# Mutating a nanobody against a putative anti-sigma factor antagonist

The target was a putative anti-sigma factor antagonist from Ilumatobacter.

Target sequence: MREPSGQLDLEIVVRGEIGHPRAELRVAGEFDRLQVGRFDKAATALSEAIEQLTVDLSRTTIIDSAALGSLVRLRHALDRRGCTLRVVVATPFQETVLRVSGLFDFLGVEVGDRP

Starting nanobody, numbered sequentially along the chain: QVQLQESGGGLVQAGGSLTLSCAVSGLTLSDYALGWFRQAPGKEREFVAAIDIALDVTYYTDSVKGRFTISRDNAKNTVFLQMNSLKPEDTAVYYCAALRASRAGGIFNGVNYDYWGQGTQVTVSS

The two are predicted to dock like this:
Amino acid sequence: MREPSGQLDLEIVVRGEIGHPRAELRVAGEFDRLQVGRFDKAATALSEAIEQLTVDLSRTTIIDSAALGSLVRLRHALDRRGCTLRVVVATPFQETVLRVSGLFDFLGVEVGDRP
Amino acid sequence: QVQLQESGGGLVQAGGSLTLSCAVSGLTLSDYALGWFRQAPGKEREFVAAIDIALDVTYYTDSVKGRFTISRDNAKNTVFLQMNSLKPEDTAVYYCAALRASRAGGIFNGVNYDYWGQGTQVTVSS
Repeated sequence: MREPSGQLDLEIVVRGEIGHPRAELRVAGEFDRLQVGRFDKAATALSEAIEQLTVDLSRTTIIDSAALGSLVRLRHALDRRGCTLRVVVATPFQETVLRVSGLFDFLGVEVGDRP
Repeated sequence: QVQLQESGGGLVQAGGSLTLSCAVSGLTLSDYALGWFRQAPGKEREFVAAIDIALDVTYYTDSVKGRFTISRDNAKNTVFLQMNSLKPEDTAVYYCAALRASRAGGIFNGVNYDYWGQGTQVTVSS
């Protein structure tokens, strides 16, 4: 039985030294207007505790304008704290969405291999 | 008032699997994040995994990612840790703990957790 959180899976992995933690927020499924609230809350909680956050979009099937807005808000919040943001994409569709939006360089997007 | 009771520990061969359960009473699960920590003899207690119940967000330490899965059954007020591909390095006492969801920024640090279980031993033989 699925939880009512919708079709987005958010998973966080923590690594790094005590006092210099890094986290990877893995986003799978449909990252859209219905899910940005969950994303924002999870990412904001992490930004207070870590020095680097990687947002891994490599398993997303949808990224809409609300999701992009969420990433922009995250970048600004992390900049205020001196926390580094990395965004990872893997598919041509994901890369195209970030490039067409004009956010590829702003978000520090890296193209990785799909697991 | 608040009680967390772990079960499901035991002795298993390397490569094997175990499921730990944490039965929770005295709190409303959706107000909390539930975490698993472990402590090997002579070592500090370390974070393993957690779930923020209301947000349905899961957290893992890197060493168990892909092998361990945290889940819940809200009707039974129970959280589970499915442990697959167990290694001797996973040998430890595993503790269930609860943290109010409003303070989930501290989810990786055991000092922020308000309630703790008594622990269940997991021993992985080579």

Nothing was measured: the structures were predicted, and each effect came from comparing the modelled interfaces.

## 1. p.Val57Glu + p.Thr58Asn

Both mutations lay in the binder's CDR2. Val57 sat against Leu10, Ile12 and Ala42 of the target, while Thr58 formed main-chain hydrogen bonds with Leu10 and Ile12. With p.Val57Glu + p.Thr58Asn, the predicted affinity for the target fell sharply.

The variant could not be placed reliably on the target. A carboxylate in that hydrophobic patch would probably be costly, although the asparagine may have contributed. The starting design remained the parent sequence, the best so far and the basis for the next variant.

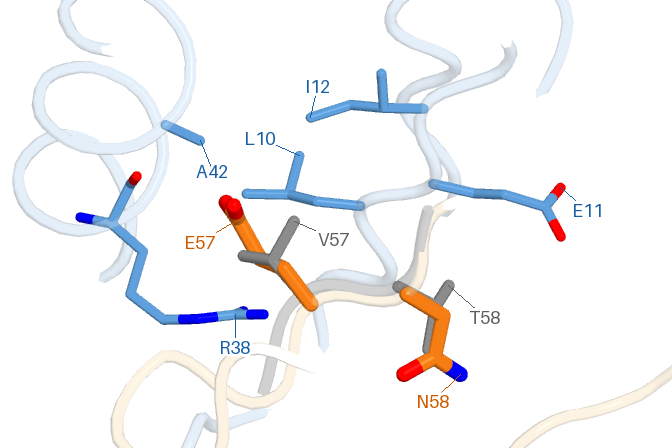
p.Val57Glu + p.Thr58Asn laid onto the parent's pose, with old side chains in gray, new ones in orange, and target Leu10, Glu11, Ile12, Arg38 and Ala42 in blue. Throughout, dashed lines are the polar contacts of just the one model drawn; some don't hold up in repeat predictions, and the text doesn't count them.

## 2. p.Gly106Glu

Gly106, in the binder's CDR3, had no lasting contact with the target. The p.Gly106Glu variant was predicted to bind more strongly than the parent sequence.

The glutamate found no steady partner either, so contacts did not explain the gain. Replacing glycine may have restrained the loop, or the added charge may have helped at a distance. The mutation was carried forward.

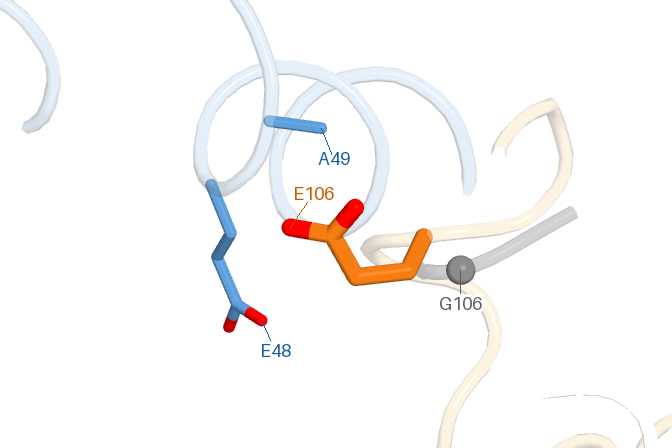
p.Gly106Glu with target Glu48 and Ala49.

## 3. p.Val57Ile + p.Glu106Gly

This pair enlarged binder Val57, which in this parent touched target Leu10 and Ala42, and returned the non-contacting Glu106 to glycine. Against the target, the modelled p.Val57Ile + p.Glu106Gly form performed far worse than the parent sequence.

Ile57 touched the same residues, but the salt bridge from binder Lys65 to target Glu11 disappeared. Undoing the previous gain presumably cost something, and the extra methyl group may have crowded the target strand. Neither mutation was kept.

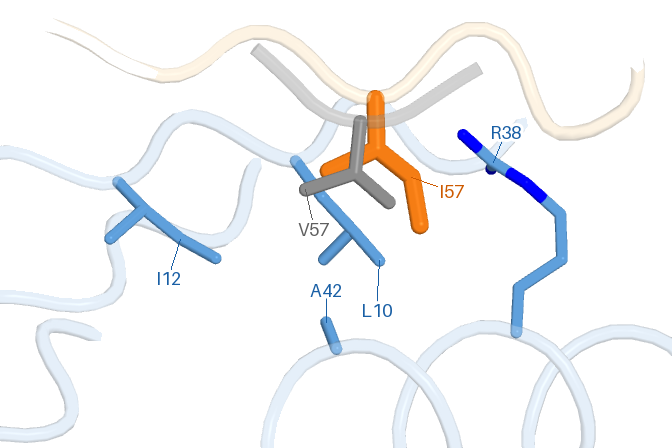
p.Val57Ile with target Leu10, Ile12, Arg38 and Ala42.

## 4. p.Gly105Leu

Gly105 of CDR3 only grazed target Ala45, Glu48 and Ala49. With p.Gly105Leu in place, predicted binding was weaker than for the parent sequence.

The leucine rested on Ala49. In the framework, Lys65 exchanged its salt bridge with target Glu11 for one with Glu24 and lost touch with target Arg26. Such distant changes suggested that the binder had shifted to accommodate the larger side chain. Glycine was retained.

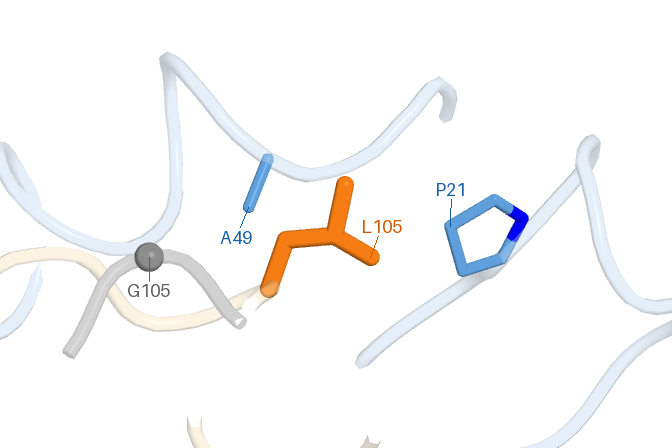
p.Gly105Leu, with the old binder laid onto the new pose, beside target Pro21 and Ala49.

## 5. p.Gly105Lys + p.Glu106Arg

Basic residues replaced binder Gly105, which skimmed the target helix around Ala45 and Ala49, and Glu106, which had no regular partner. With p.Gly105Lys + p.Glu106Arg, the computed affinity fell.

Lys105 merely brushed Ala45, and Arg106 made no persistent contact, so neither formed a salt bridge with nearby target Glu48. Losing the glycine could explain this result and the preceding one, although the charge reversal at 106 was also a plausible cause. The parent sequence stood.

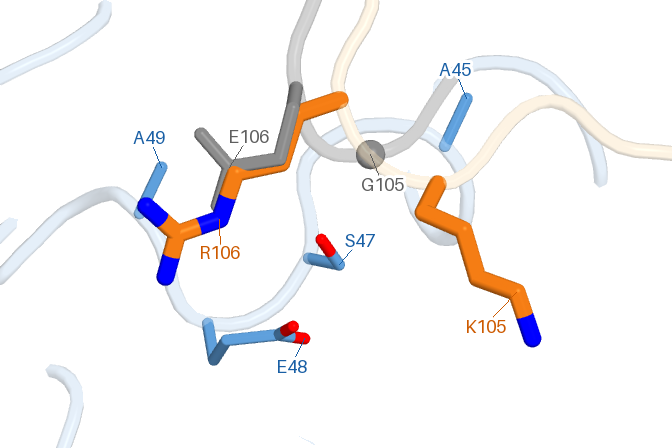
p.Gly105Lys + p.Glu106Arg with target Ala45, Ser47, Glu48 and Ala49.

## 6. p.Asn109Tyr

Asn109, further along CDR3, did not consistently reach the target. The p.Asn109Tyr variant was expected to bind more strongly than the parent sequence.

The tyrosine made a glancing contact with target Ala49. An aromatic ring can cover an exposed alanine methyl group, but so light a touch was probably only part of the explanation; the ring may also have steadied the loop. Tyr109 joined the parent sequence.

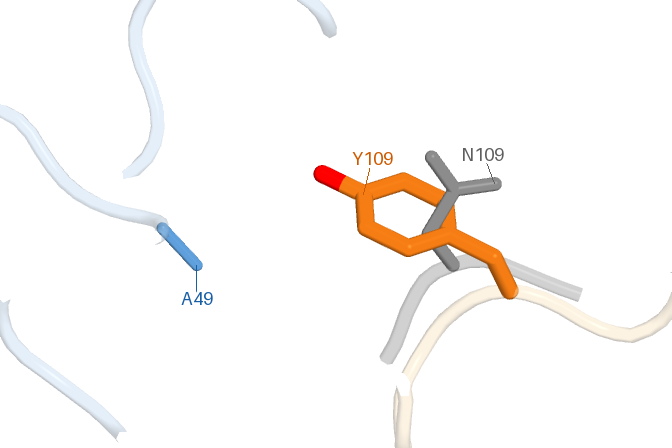
p.Asn109Tyr with target Ala49.

## 7. p.Ile53Trp + p.Tyr113Pro

Neither Ile53 in CDR2 nor Tyr113 in CDR3 had a stable contact with the target. In the predictions, the p.Ile53Trp + p.Tyr113Pro form performed better against the target than the parent sequence.

The new residues also stayed out of the interface, yet binder Phe108 gained contacts with target Pro21, Ala23 and Ile50. A bulky indole or a backbone-restricting proline could have adjusted the loops and seated the phenyl ring more fully among these nonpolar residues. Their contributions could not be separated, and both were carried forward.

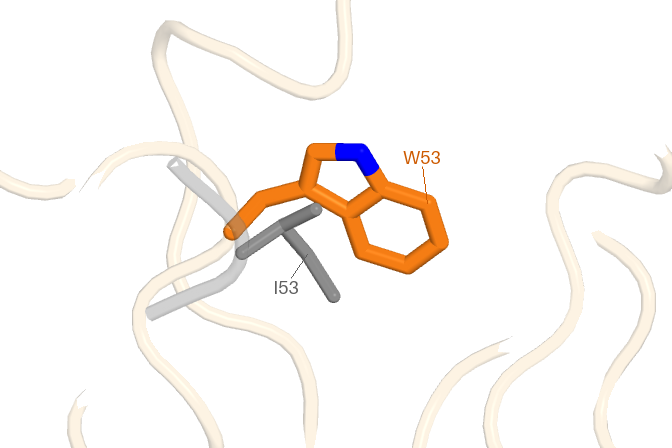
p.Ile53Trp, with no target residue near enough to be drawn.

## 8. p.Ala33Leu

Ala33 belonged to CDR1 and made no sustained contact with the target. With p.Ala33Leu in place, modelled binding was stronger than for the parent sequence.

Leu33 did not engage the target itself, but framework Phe47 now leaned against target Val14. The leucine may have filled space within the nanobody and so altered how this hydrophobic face met the target strand. It was kept.

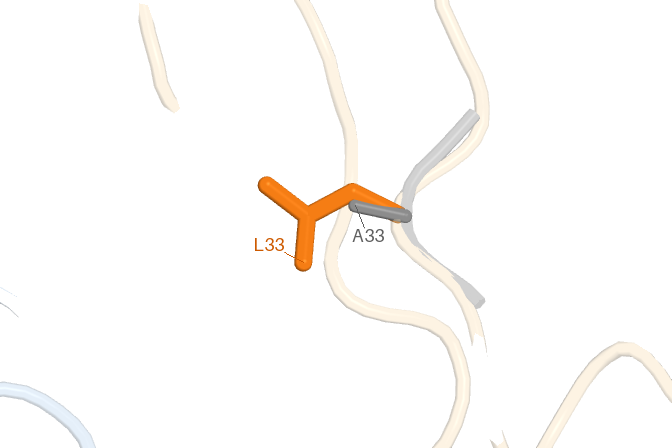
p.Ala33Leu, with no target residue within drawing distance.

## 9. p.Tyr59Ile

Tyr59 of CDR2 lay against target Ile12. With p.Tyr59Ile, the predicted affinity stayed about where it was.

Isoleucine preserved that contact, suggesting that an aliphatic side chain could cover Ile12 about as well as a ring. Binder Phe108 lost its contact with target Ala23, and Tyr109 lost the packing it had by then developed with target Ala49, both without evident net cost. The parent sequence kept Tyr59.

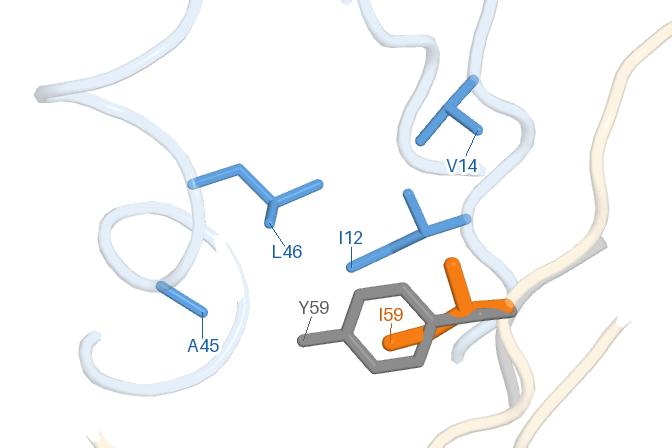
p.Tyr59Ile with target Ile12, Val14, Ala45 and Leu46.

## 10. p.Thr58His

Binder Thr58 paired with target Leu10 and Ile12, backbone to backbone. The p.Thr58His variant was predicted to bind about as strongly as the parent sequence.

Histidine made the same hydrogen bonds, and the tolerance probably arose because they required no particular side chain. This pointed toward Glu57 as the greater problem in the first variant, although Asn58 was never examined alone. Threonine stayed.

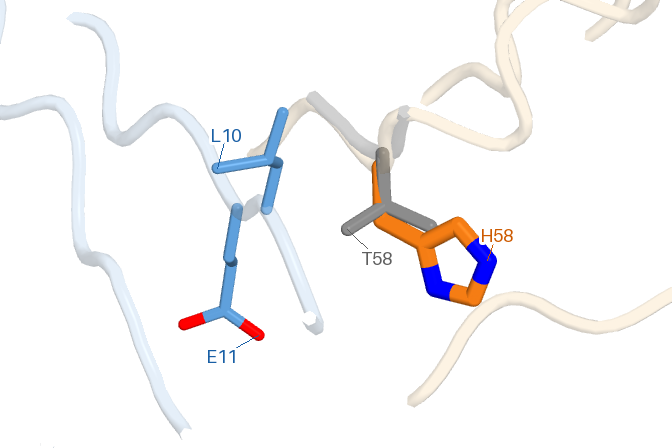
p.Thr58His with target Leu10 and Glu11.

## 11. p.Leu55Asn

Leu55 of CDR2 lay along Arg38 and Lys41 of the target helix, and its backbone hydrogen-bonded to Arg38. Against the target, the modelled p.Leu55Asn form performed much worse than the parent sequence.

Asn55 kept the hydrogen bond but gave up the packing, and neighbouring Asp56 lost its own backbone bond to Arg38. Arginine and lysine carry long aliphatic stems beneath their charges, which leucine probably covered in a way that a polar amide could not. The mutation was dropped.

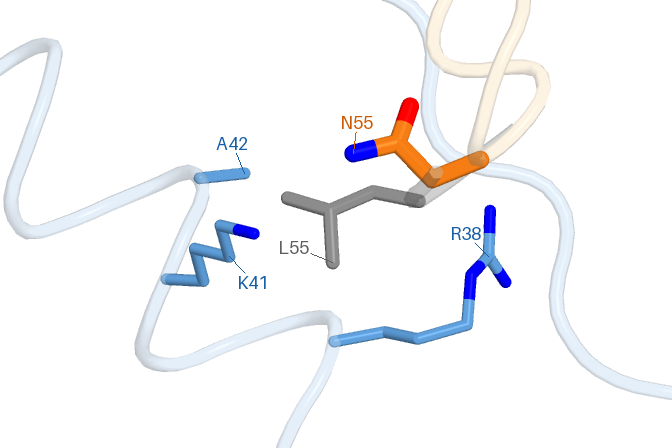
p.Leu55Asn with target Arg38, Lys41 and Ala42.

## 12. p.Val57Leu

Binder Val57 nestled between Leu10 and Ile12 of the target strand and Ala42 of the helix. With p.Val57Leu in place, computed binding was far weaker than for the parent sequence.

Leucine reached the same residues, but the main-chain hydrogen bond between binder Thr58 and target Leu10 was lost. The longer side chain probably wedged the paired strands apart. A tight size limit would also fit the earlier variants carrying glutamate or isoleucine here. Valine was retained.

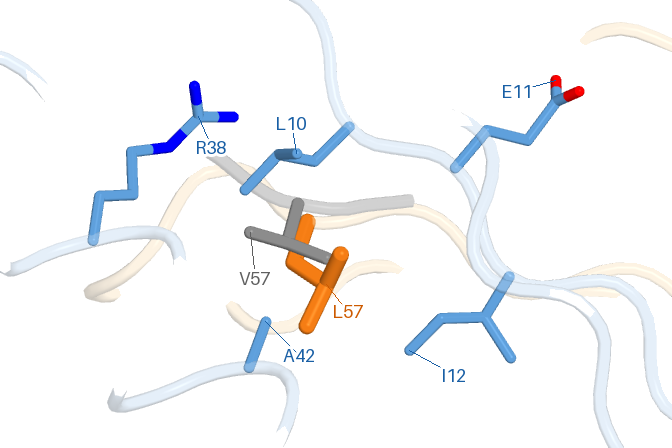
p.Val57Leu with target Leu10, Glu11, Ile12, Arg38 and Ala42.

## 13. p.Ala104Ser

Ala104 of CDR3 had no regular partner on the target. With p.Ala104Ser, the expected affinity was essentially unchanged.

The serine just reached target Ala45. Its hydroxyl gained no hydrogen bond to the target, and so peripheral a touch presumably added little. The parent sequence was left as it was.

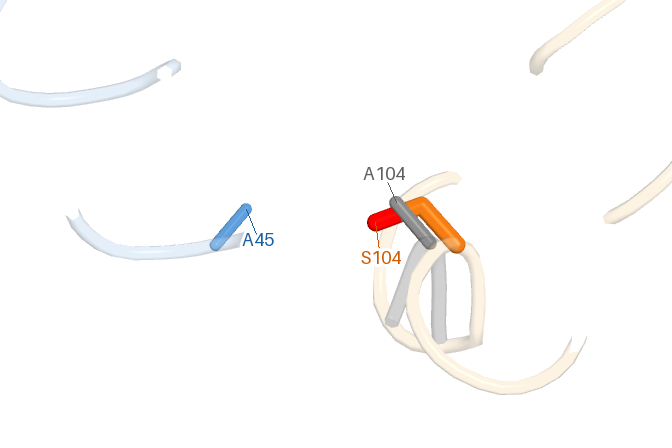
p.Ala104Ser with target Ala45.

## 14. p.Asp56Ile + p.Tyr59Arg

In CDR2, Asp56 bonded through its backbone to target Arg38, and Tyr59 covered target Ile12. The p.Asp56Ile + p.Tyr59Arg variant was predicted to bind far less strongly than the parent sequence.

No dependable arrangement of the complex emerged, so the new contacts were unknown. A β-branched isoleucine might have distorted the loop while removing a negative charge near Arg38, and arginine might have brought charge onto a hydrophobic surface. Either could have been responsible, and neither was kept.

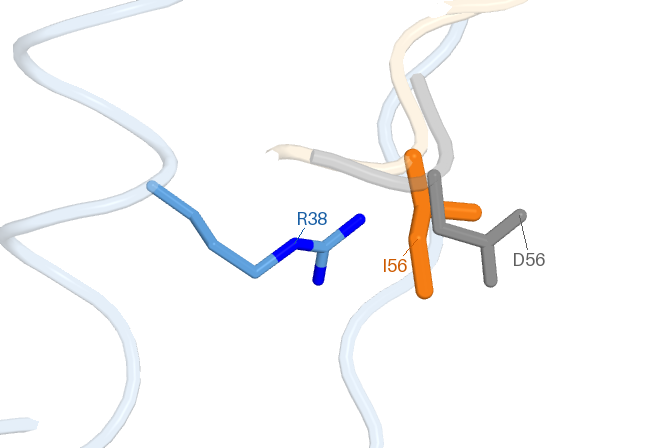
p.Asp56Ile, with the variant laid onto the parent's pose, beside target Arg38.

## 15. p.Leu55Ile + p.Tyr109Val

Binder Leu55 rested on target Arg38 and Lys41, with a backbone bond to the former, while Tyr109 lay against target Ala49. In the predictions, the p.Leu55Ile + p.Tyr109Val form performed worse against the target than the parent sequence.

Ile55 preserved the leucine's contacts, whereas Val109 scarcely reached Ala49. That suggested the smaller residue at 109 as the cause, but an effect of the altered branching at 55 could not be excluded. The pair was not carried forward.

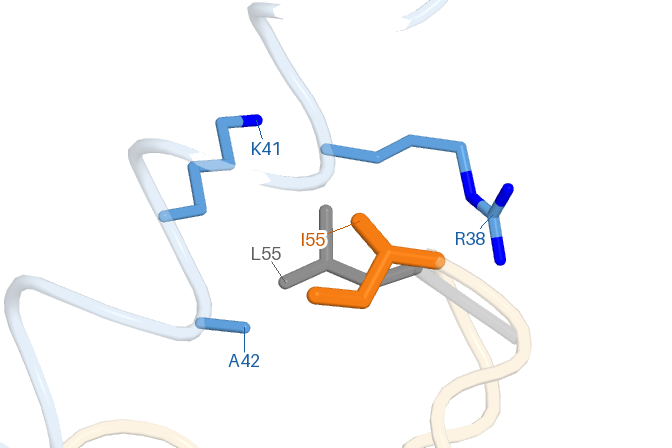
p.Leu55Ile with target Arg38, Lys41 and Ala42.

## The final design and what the target favored

The best design was variant 8, carrying p.Ala33Leu + p.Ile53Trp + p.Gly106Glu + p.Asn109Tyr + p.Tyr113Pro. Its interface was modelled with confidence, and its predicted binding was far stronger than that of the starting nanobody.

Final sequence: QVQLQESGGGLVQAGGSLTLSCAVSGLTLSDYLLGWFRQAPGKEREFVAAIDWALDVTYYTDSVKGRFTISRDNAKNTVFLQMNSLKPEDTAVYYCAALRASRAGEIFYGVNPDYWGQGTQVTVSS

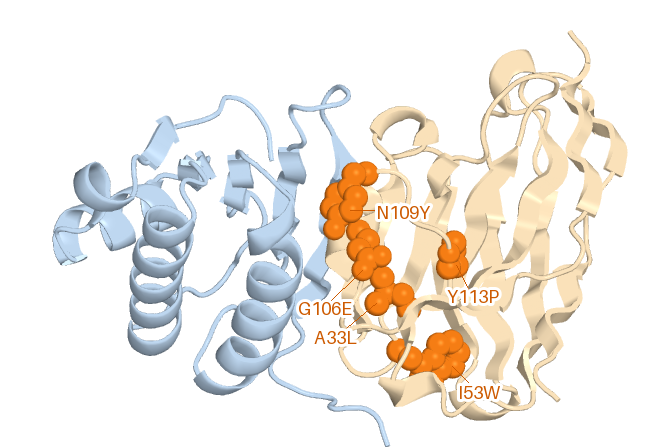
The whole final complex, with the target in pale blue, the binder in pale orange and the side chains that differ from the start as orange spheres.

The predictions favored a binder that paired with the target strand at Leu10, Ile12 and Val14 through the backbones of Thr58 and Tyr60. Beside that pairing, they preferred a compact valine at 57 and an aliphatic residue at 55, with leucine the best supported, against target Arg38 and Lys41. Position 58 tolerated histidine, and position 59 accepted either tyrosine or isoleucine. Binder Asp62, never varied, added a salt bridge to target Arg15.

A hydrophobic cluster completed the interface. Binder Phe47, Ile107 and Phe108 met target Val14, and Phe108 also reached Pro21, Ala23, Leu46, Ala49 and Ile50. The predicted gains all came from positions that initially lacked steady contacts: tyrosine at 109 came to rest on Ala49, while Leu33, Glu106 and the Trp53 and Pro113 pair apparently acted indirectly.

The predictions argued against anything larger than valine at 57, a small polar residue at 55 and bulk at 105. Less certainly, because these mutations came in pairs, they also disfavored charge at 57 or 59, basic residues at 105 and 106, replacing Asp56 with isoleucine, and shrinking Tyr109.